User: The target is GrlR, a negative regulator of type III secretion, from Alcaligenaceae.

Target sequence: MDNGFYATVIADSKAHAGVTVVEDNKVRGGDAHYLYSGTIQANGSDEIVANLKIKAYTAVDQSFGTDENSFELSLMGSKTETGFRLTGYSPSGREIVIDARKIANIDLGF

Starting minibinder: SAESDRELAGMLDEVVAKAVAAADDDSLSDEEKRRKRKMVFFQGLGVLYSAVKDRFPNEQYARLARAAFRKLEAQ

Predicted starting complex, target first:
Amino acid sequence: MDNGFYATVIADSKAHAGVTVVEDNKVRGGDAHYLYSGTIQANGSDEIVANLKIKAYTAVDQSFGTDENSFELSLMGSKTETGFRLTGYSPSGREIVIDARKIANIDLGF
Amino acid sequence: SAESDRELAGMLDEVVAKAVAAADDDSLSDEEKRRKRKMVFFQGLGVLYSAVKDRFPNEQYARLARAAFRKLEAQ
């Protein structure tokens, strides 16, 4: 996967817009509610497999420690013209779609 | 290697088989079966990845995991 900063939207009908860094097939990032950490790998074509940990970081809600606020995903998808799109399933069986668009090189170009 | 590919492919075939078996329920519609196969497959894939990520290169894992997903879709 190309190294860079990606504008990232995670989840279904709500835009959880955030920023993700991809560097050497590692993913790190977050949005207003979740942190993302894991790996993303192209298989020699535009096909992609990703393995992510997703964690909510609202301190008050975490006082109950529900697994629904922290979960692991394996996702599959493809490169797009400007980034990538991934699909997976939450532990509760809800479909998760991630759309990402590259917006900058790692050095930010300056 | 061919031997390494065969080992990992075997583990992935087991993930496919468990997903197919989990959805083998006559009370489910065809659409419900397809959704359940995908759900169980991706859950099993996450468990497998955590168990083997240090044993196989990520590119090899991605190639074989995608092939396993194609086998699942052919069900």

All structures and binding effects here are predicted, not measured.

Could the binder mutation K38R weaken the interaction?

Expert: Unlikely; predicted binding stays similar. On helix 2, lysine and arginine both rest against target Y89, so one long, positive side chain seems to serve like the other. The starting design remains the template, the best design so far.

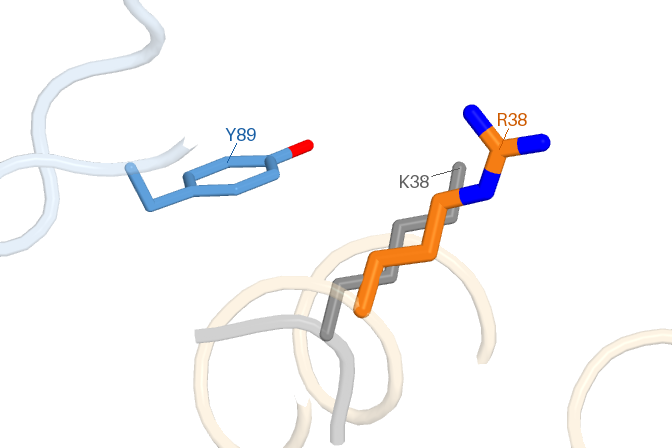
K38R beside target Y89, with the old side chain gray, the new one orange and the target blue. These views use one predicted model apiece and draw its polar contacts as dashes; the text counts only contacts that most of the models share.

User: Does A62M leave binding unchanged?

Expert: No, predicted binding goes down. Binder A62, on helix 3, sits against target Q41 and V49. Methionine also reaches target A42 and N43, but the wider contact brings no benefit, perhaps because it fits awkwardly. Alanine stays.

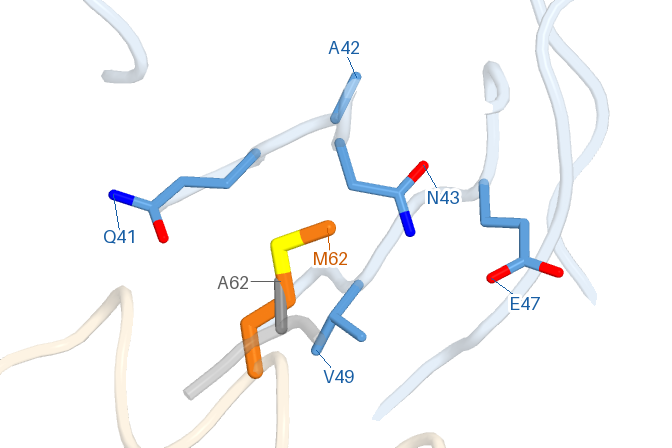
A62M with target Q41, A42, N43 and V49.

User: Where does M39Q plus S50E stand relative to the template?

Expert: Ahead in predicted binding, so both helix 2 mutations carry forward. Glutamine keeps methionine's contacts with target Y89 and G93, and its amide adds a hydrogen bond to the G93 backbone. Binder E50 lies against target E72, which serine only grazed, bringing negative charges together. The hydrogen bond may outweigh that repulsion, but neither mutation is tested alone.

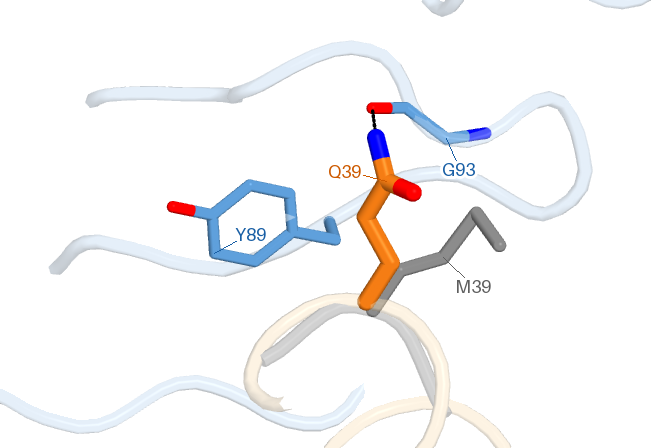
M39Q with target Y89 and G93.

User: Claim: K38R with N58D binds better than the template. Agree or disagree?

Expert: Disagree; it is predicted to bind far worse, and is dropped. Binder position 38 still meets target Y89. On helix 3, N58 only brushed target T39 and Q41, whereas aspartate settles against Q41. K38R was harmless earlier, which casts suspicion on the new negative charge, though the contacts don't explain the loss.

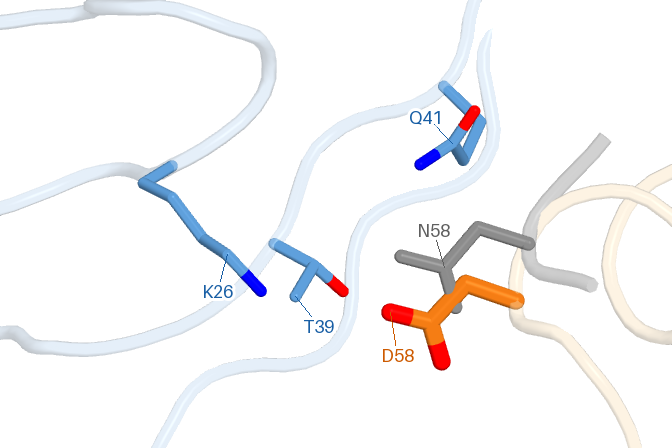
N58D with target K26, T39 and Q41.

User: Is G46V with R66M worth pursuing?

Expert: No, modelled binding is far worse, so the template stands. There, the binder's G46 backbone hydrogen-bonds to target S74, and R66 on helix 3 forms a salt bridge with target E47. The variant cannot be placed reliably, leaving its contacts unknown, and this round cannot separate the mutations.

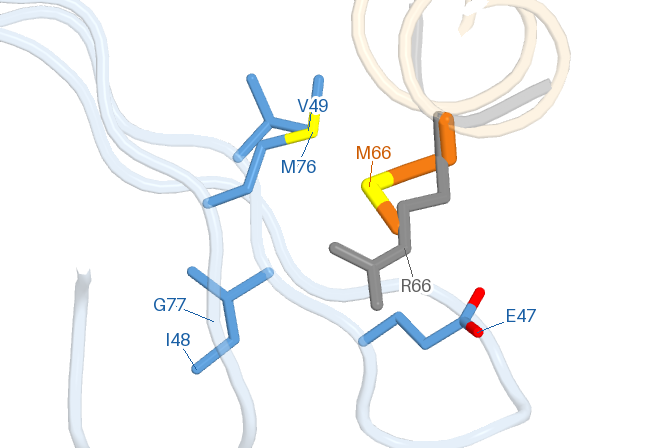
R66M laid onto the template's pose, near target E47, V49 and M76.

User: Tighter or looser binding after Q39R and F42H?

Expert: Looser, by prediction, and neither is kept. Arginine loses glutamine's hydrogen bond to target G93. Binder F42, on helix 2, covered target S74, L75, M76 and Y89; the smaller, more polar histidine meets G88 and Y89 and bonds to the T87 backbone. Binder Q43 gains a bond to target S90, while binder G46 loses its bond to S74. Reduced hydrophobic packing is a plausible cause, though not an isolated one.

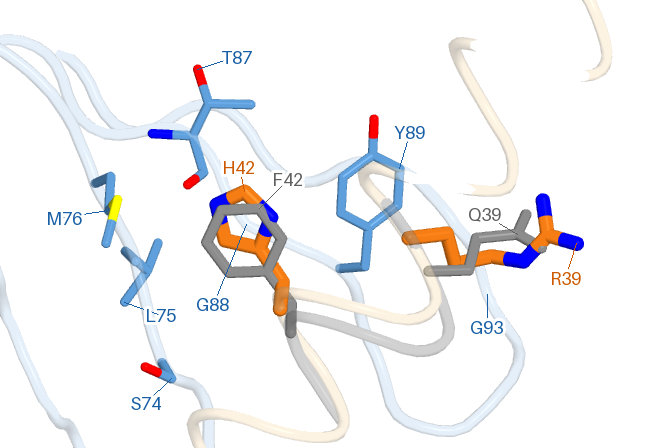
F42H and Q39R with target L75, M76, T87, Y89 and G93.

User: Could G46V alone weaken the interaction?

Expert: Unlikely; it is expected to strengthen it. The backbone hydrogen bond to target S74 survives, and valine adds packing against target E72, L73 and S74, probably filling space that glycine left empty beside helix 2. Binder Q43 also gains a bond to the target's S90 backbone. V46 joins the template.

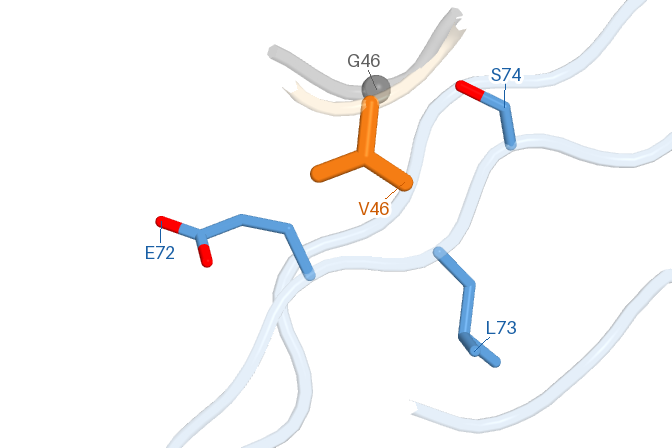
G46V with target E72, L73 and S74.

User: Does R66Y leave binding unchanged?

Expert: No, computed binding falls sharply, so R66 stays. Tyrosine cannot reproduce arginine's salt bridge to target E47, and its rigid ring may fit poorly. With no dependable placement of the variant, the cause is uncertain.

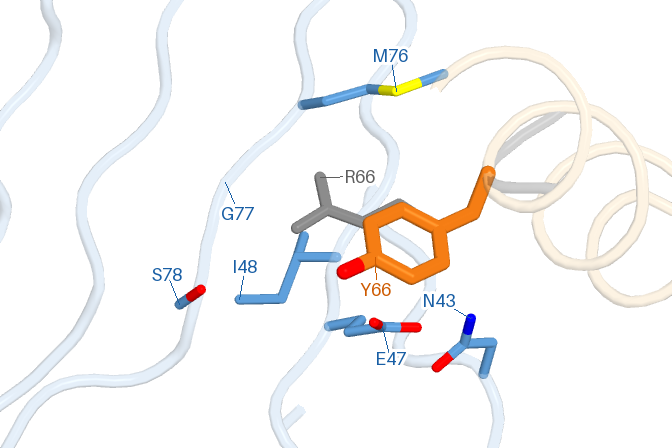
R66Y laid onto the template's pose, near target N43, E47 and M76.

User: Where does V47P stand against the template?

Expert: Ahead in predicted binding, and it becomes the new template. Neither residue at this helix 2 position touches the target consistently. Elsewhere, binder Y61 gains contact with target V49, while binder Q39 loses its bond to target G93 and binder V46 its packing against target S74. Proline often bends or disrupts helices and might reposition this one, but the contacts don't clearly explain the gain.

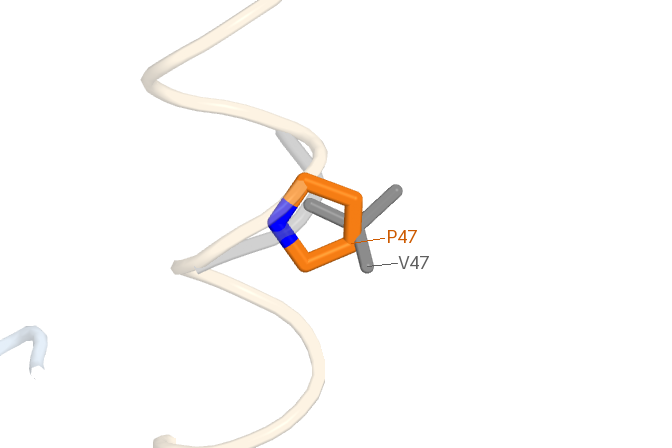
V47P, with no target residue close enough to draw.

User: Claim: A62W improves on the template. Agree or disagree?

Expert: Disagree; it is predicted to bind worse and is set aside. Tryptophan keeps alanine's contact with target V49 but trades Q41 for A50, S74 and M76. Binder Y61 loses target V49, binder F42 loses target G88, and binder R35 loses a hydrogen bond to target G93. The bulky ring may be shifting the whole interface.

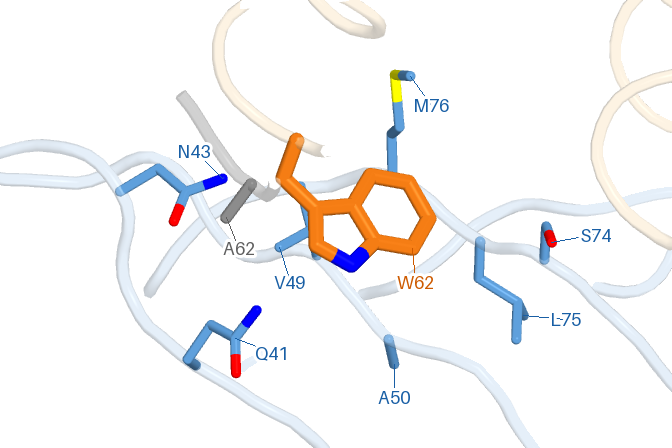
A62W with target V49, A50, S74 and M76.

User: Is R66L worth pursuing?

Expert: No, predicted binding is far worse, and arginine remains. R66 lies along target E47 and M76 and pairs with the E47 charge. Leucine is uncharged, shorter and branched, so it may suit that surface poorly, but there is no trustworthy pose to inspect.

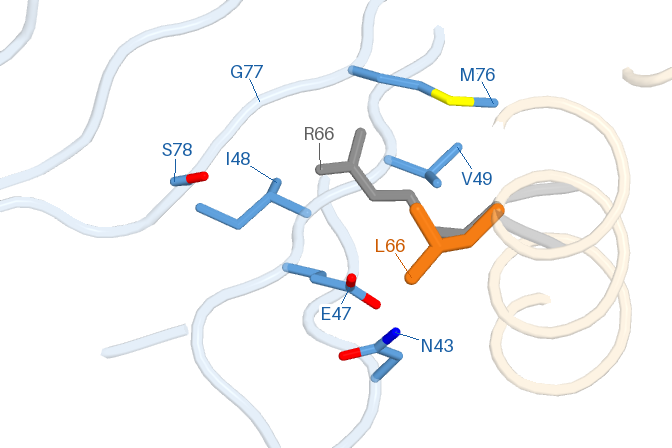
R66L laid onto the template's pose, near target E47, V49 and M76.

User: Tighter or looser after A62L?

Expert: Neither, really, in the predictions. Leucine adds target A42 and N43 to alanine's contacts, and binder R66 gains a hydrogen bond to the target's G77 backbone. Some extra bulk seems tolerable on this template, but without a gain A62 stays.

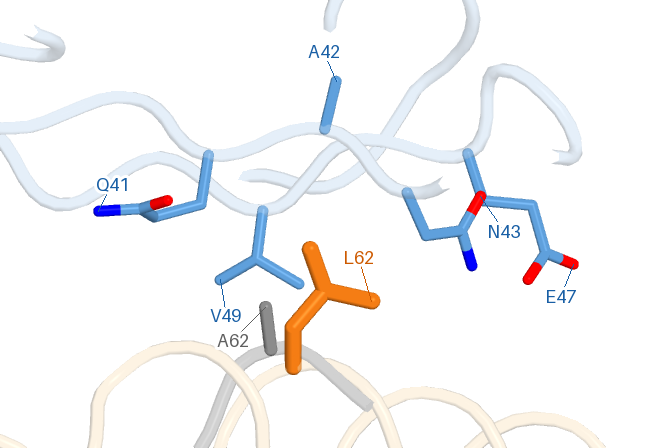
A62L with target Q41, A42, N43 and V49.

User: Could L45Y weaken the interaction?

Expert: Yes, it is predicted to weaken it greatly. Binder L45, on helix 2, touches target S74, and tyrosine reaches M76 too. However, binder V46 swaps target L73 for S74, binder Y61 leaves target V49, and binder R35 loses its bond to target G93. The larger ring may wedge the surfaces out of alignment. Leucine is retained.

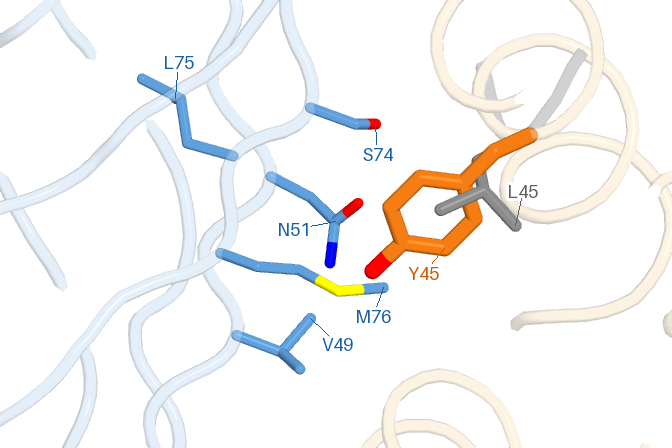
L45Y with target V49, S74 and M76.

User: Does Q39R alone leave binding unchanged?

Expert: Yes, predicted binding is essentially unchanged, so Q39 stays. Both side chains lie against target Y89 and G93. Binder R35 loses its bond to G93, suggesting that this bond is dispensable by itself.

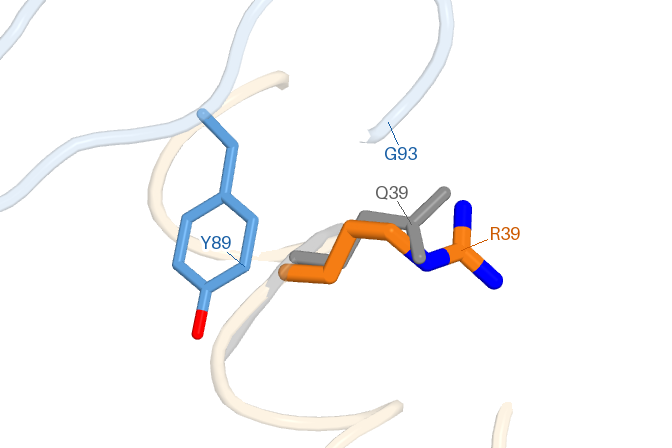
Q39R with target Y89 and G93.

User: Where does E59R with R66S stand relative to the template?

Expert: Level in predicted binding, and neither is adopted. Binder position 59, on helix 3, only skims the target around Q41 with either residue. Serine gives up the salt bridge to target E47 and hardly reaches M76. The bridge thus appears nonessential here, although E59R could be compensating.

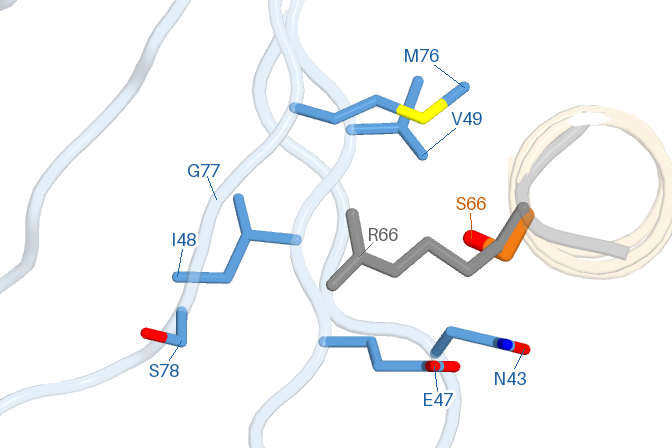
R66S with target N43, E47, V49 and M76.

User: Claim: F69Y binds better than the template. Agree or disagree?

Expert: Disagree; computed binding is about equal. Either ring on helix 3 rests against target M76, and the hydroxyl adds no new contact. F69 stays.

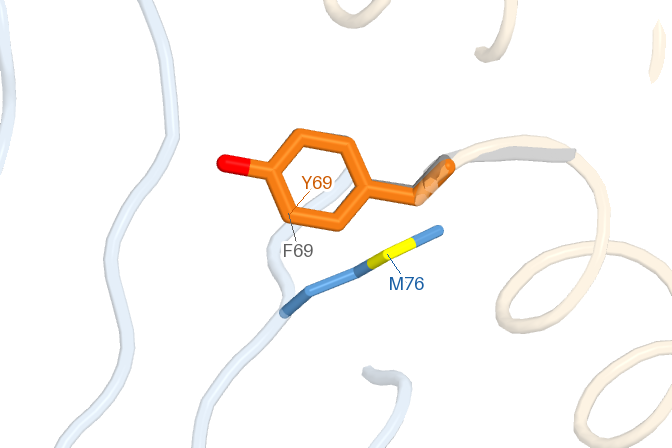
F69Y with target M76.

User: Is R66M alone worth pursuing?

Expert: Not for binding, which is predicted to be unchanged, so R66 stays. Methionine loses the salt bridge but preserves packing against target E47 and M76, perhaps because it is flexible and unbranched like arginine. This variant differs from the poorly scoring G46V and R66M pair only by P47, suggesting that tolerance at position 66 depends on the rest of the binder.

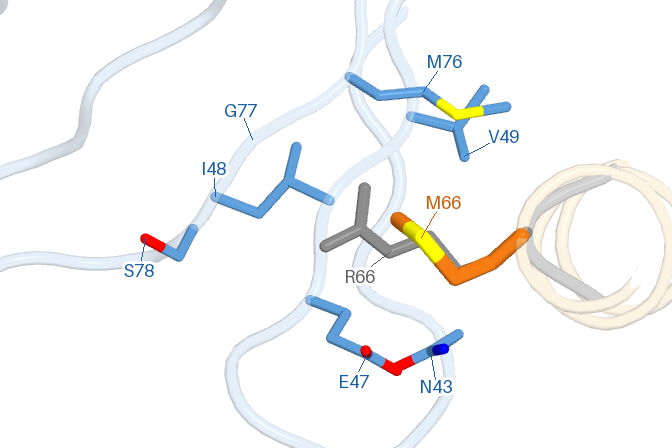
R66M with target E47, V49 and M76.

User: Which design is best overall, and what does this target want?

Expert: The design carrying M39Q, S50E, G46V and V47P is predicted to bind far better than the start, with a confidently modelled interface.

Final sequence: SAESDRELAGMLDEVVAKAVAAADDDSLSDEEKRRKRKQVFFQGLVPLYEAVKDRFPNEQYARLARAAFRKLEAQ

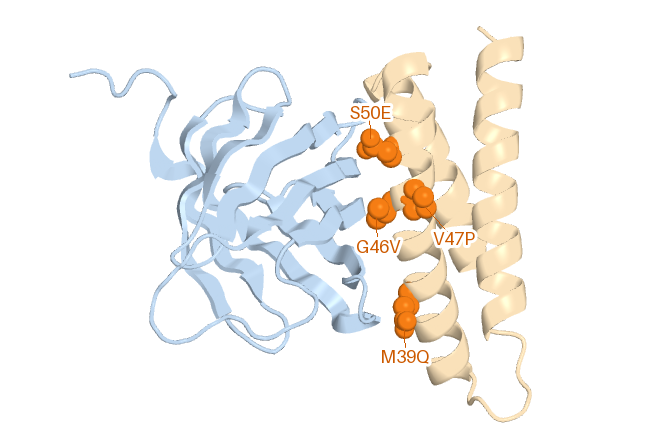
The final complex, with the target pale blue, the binder pale orange and the mutated side chains as orange spheres.

The predictions favor hydrophobic side chains laid across the target's strands: binder F42 against target L75, M76 and Y89, binder L45 and V46 along target E72 to S74, and aromatic rings at binder 41 and 69 against target M76. Around them, binder Q43 bonds to the target's S90 and P91 backbone, binder Y49 bonds to target T39, and binder R66 and R70 pair with target E47.

Within the binder, they favor valine over glycine at 46, proline at 47, and Q39 with E50 as a pair. Alanine suffices at 62, and arginine is the dependable choice at 66, though methionine matches it in the final template. They disfavor tyrosine at 45, methionine or tryptophan at 62, and tyrosine or leucine at 66. F42H and N58D are also suspect, though each appears only alongside another mutation.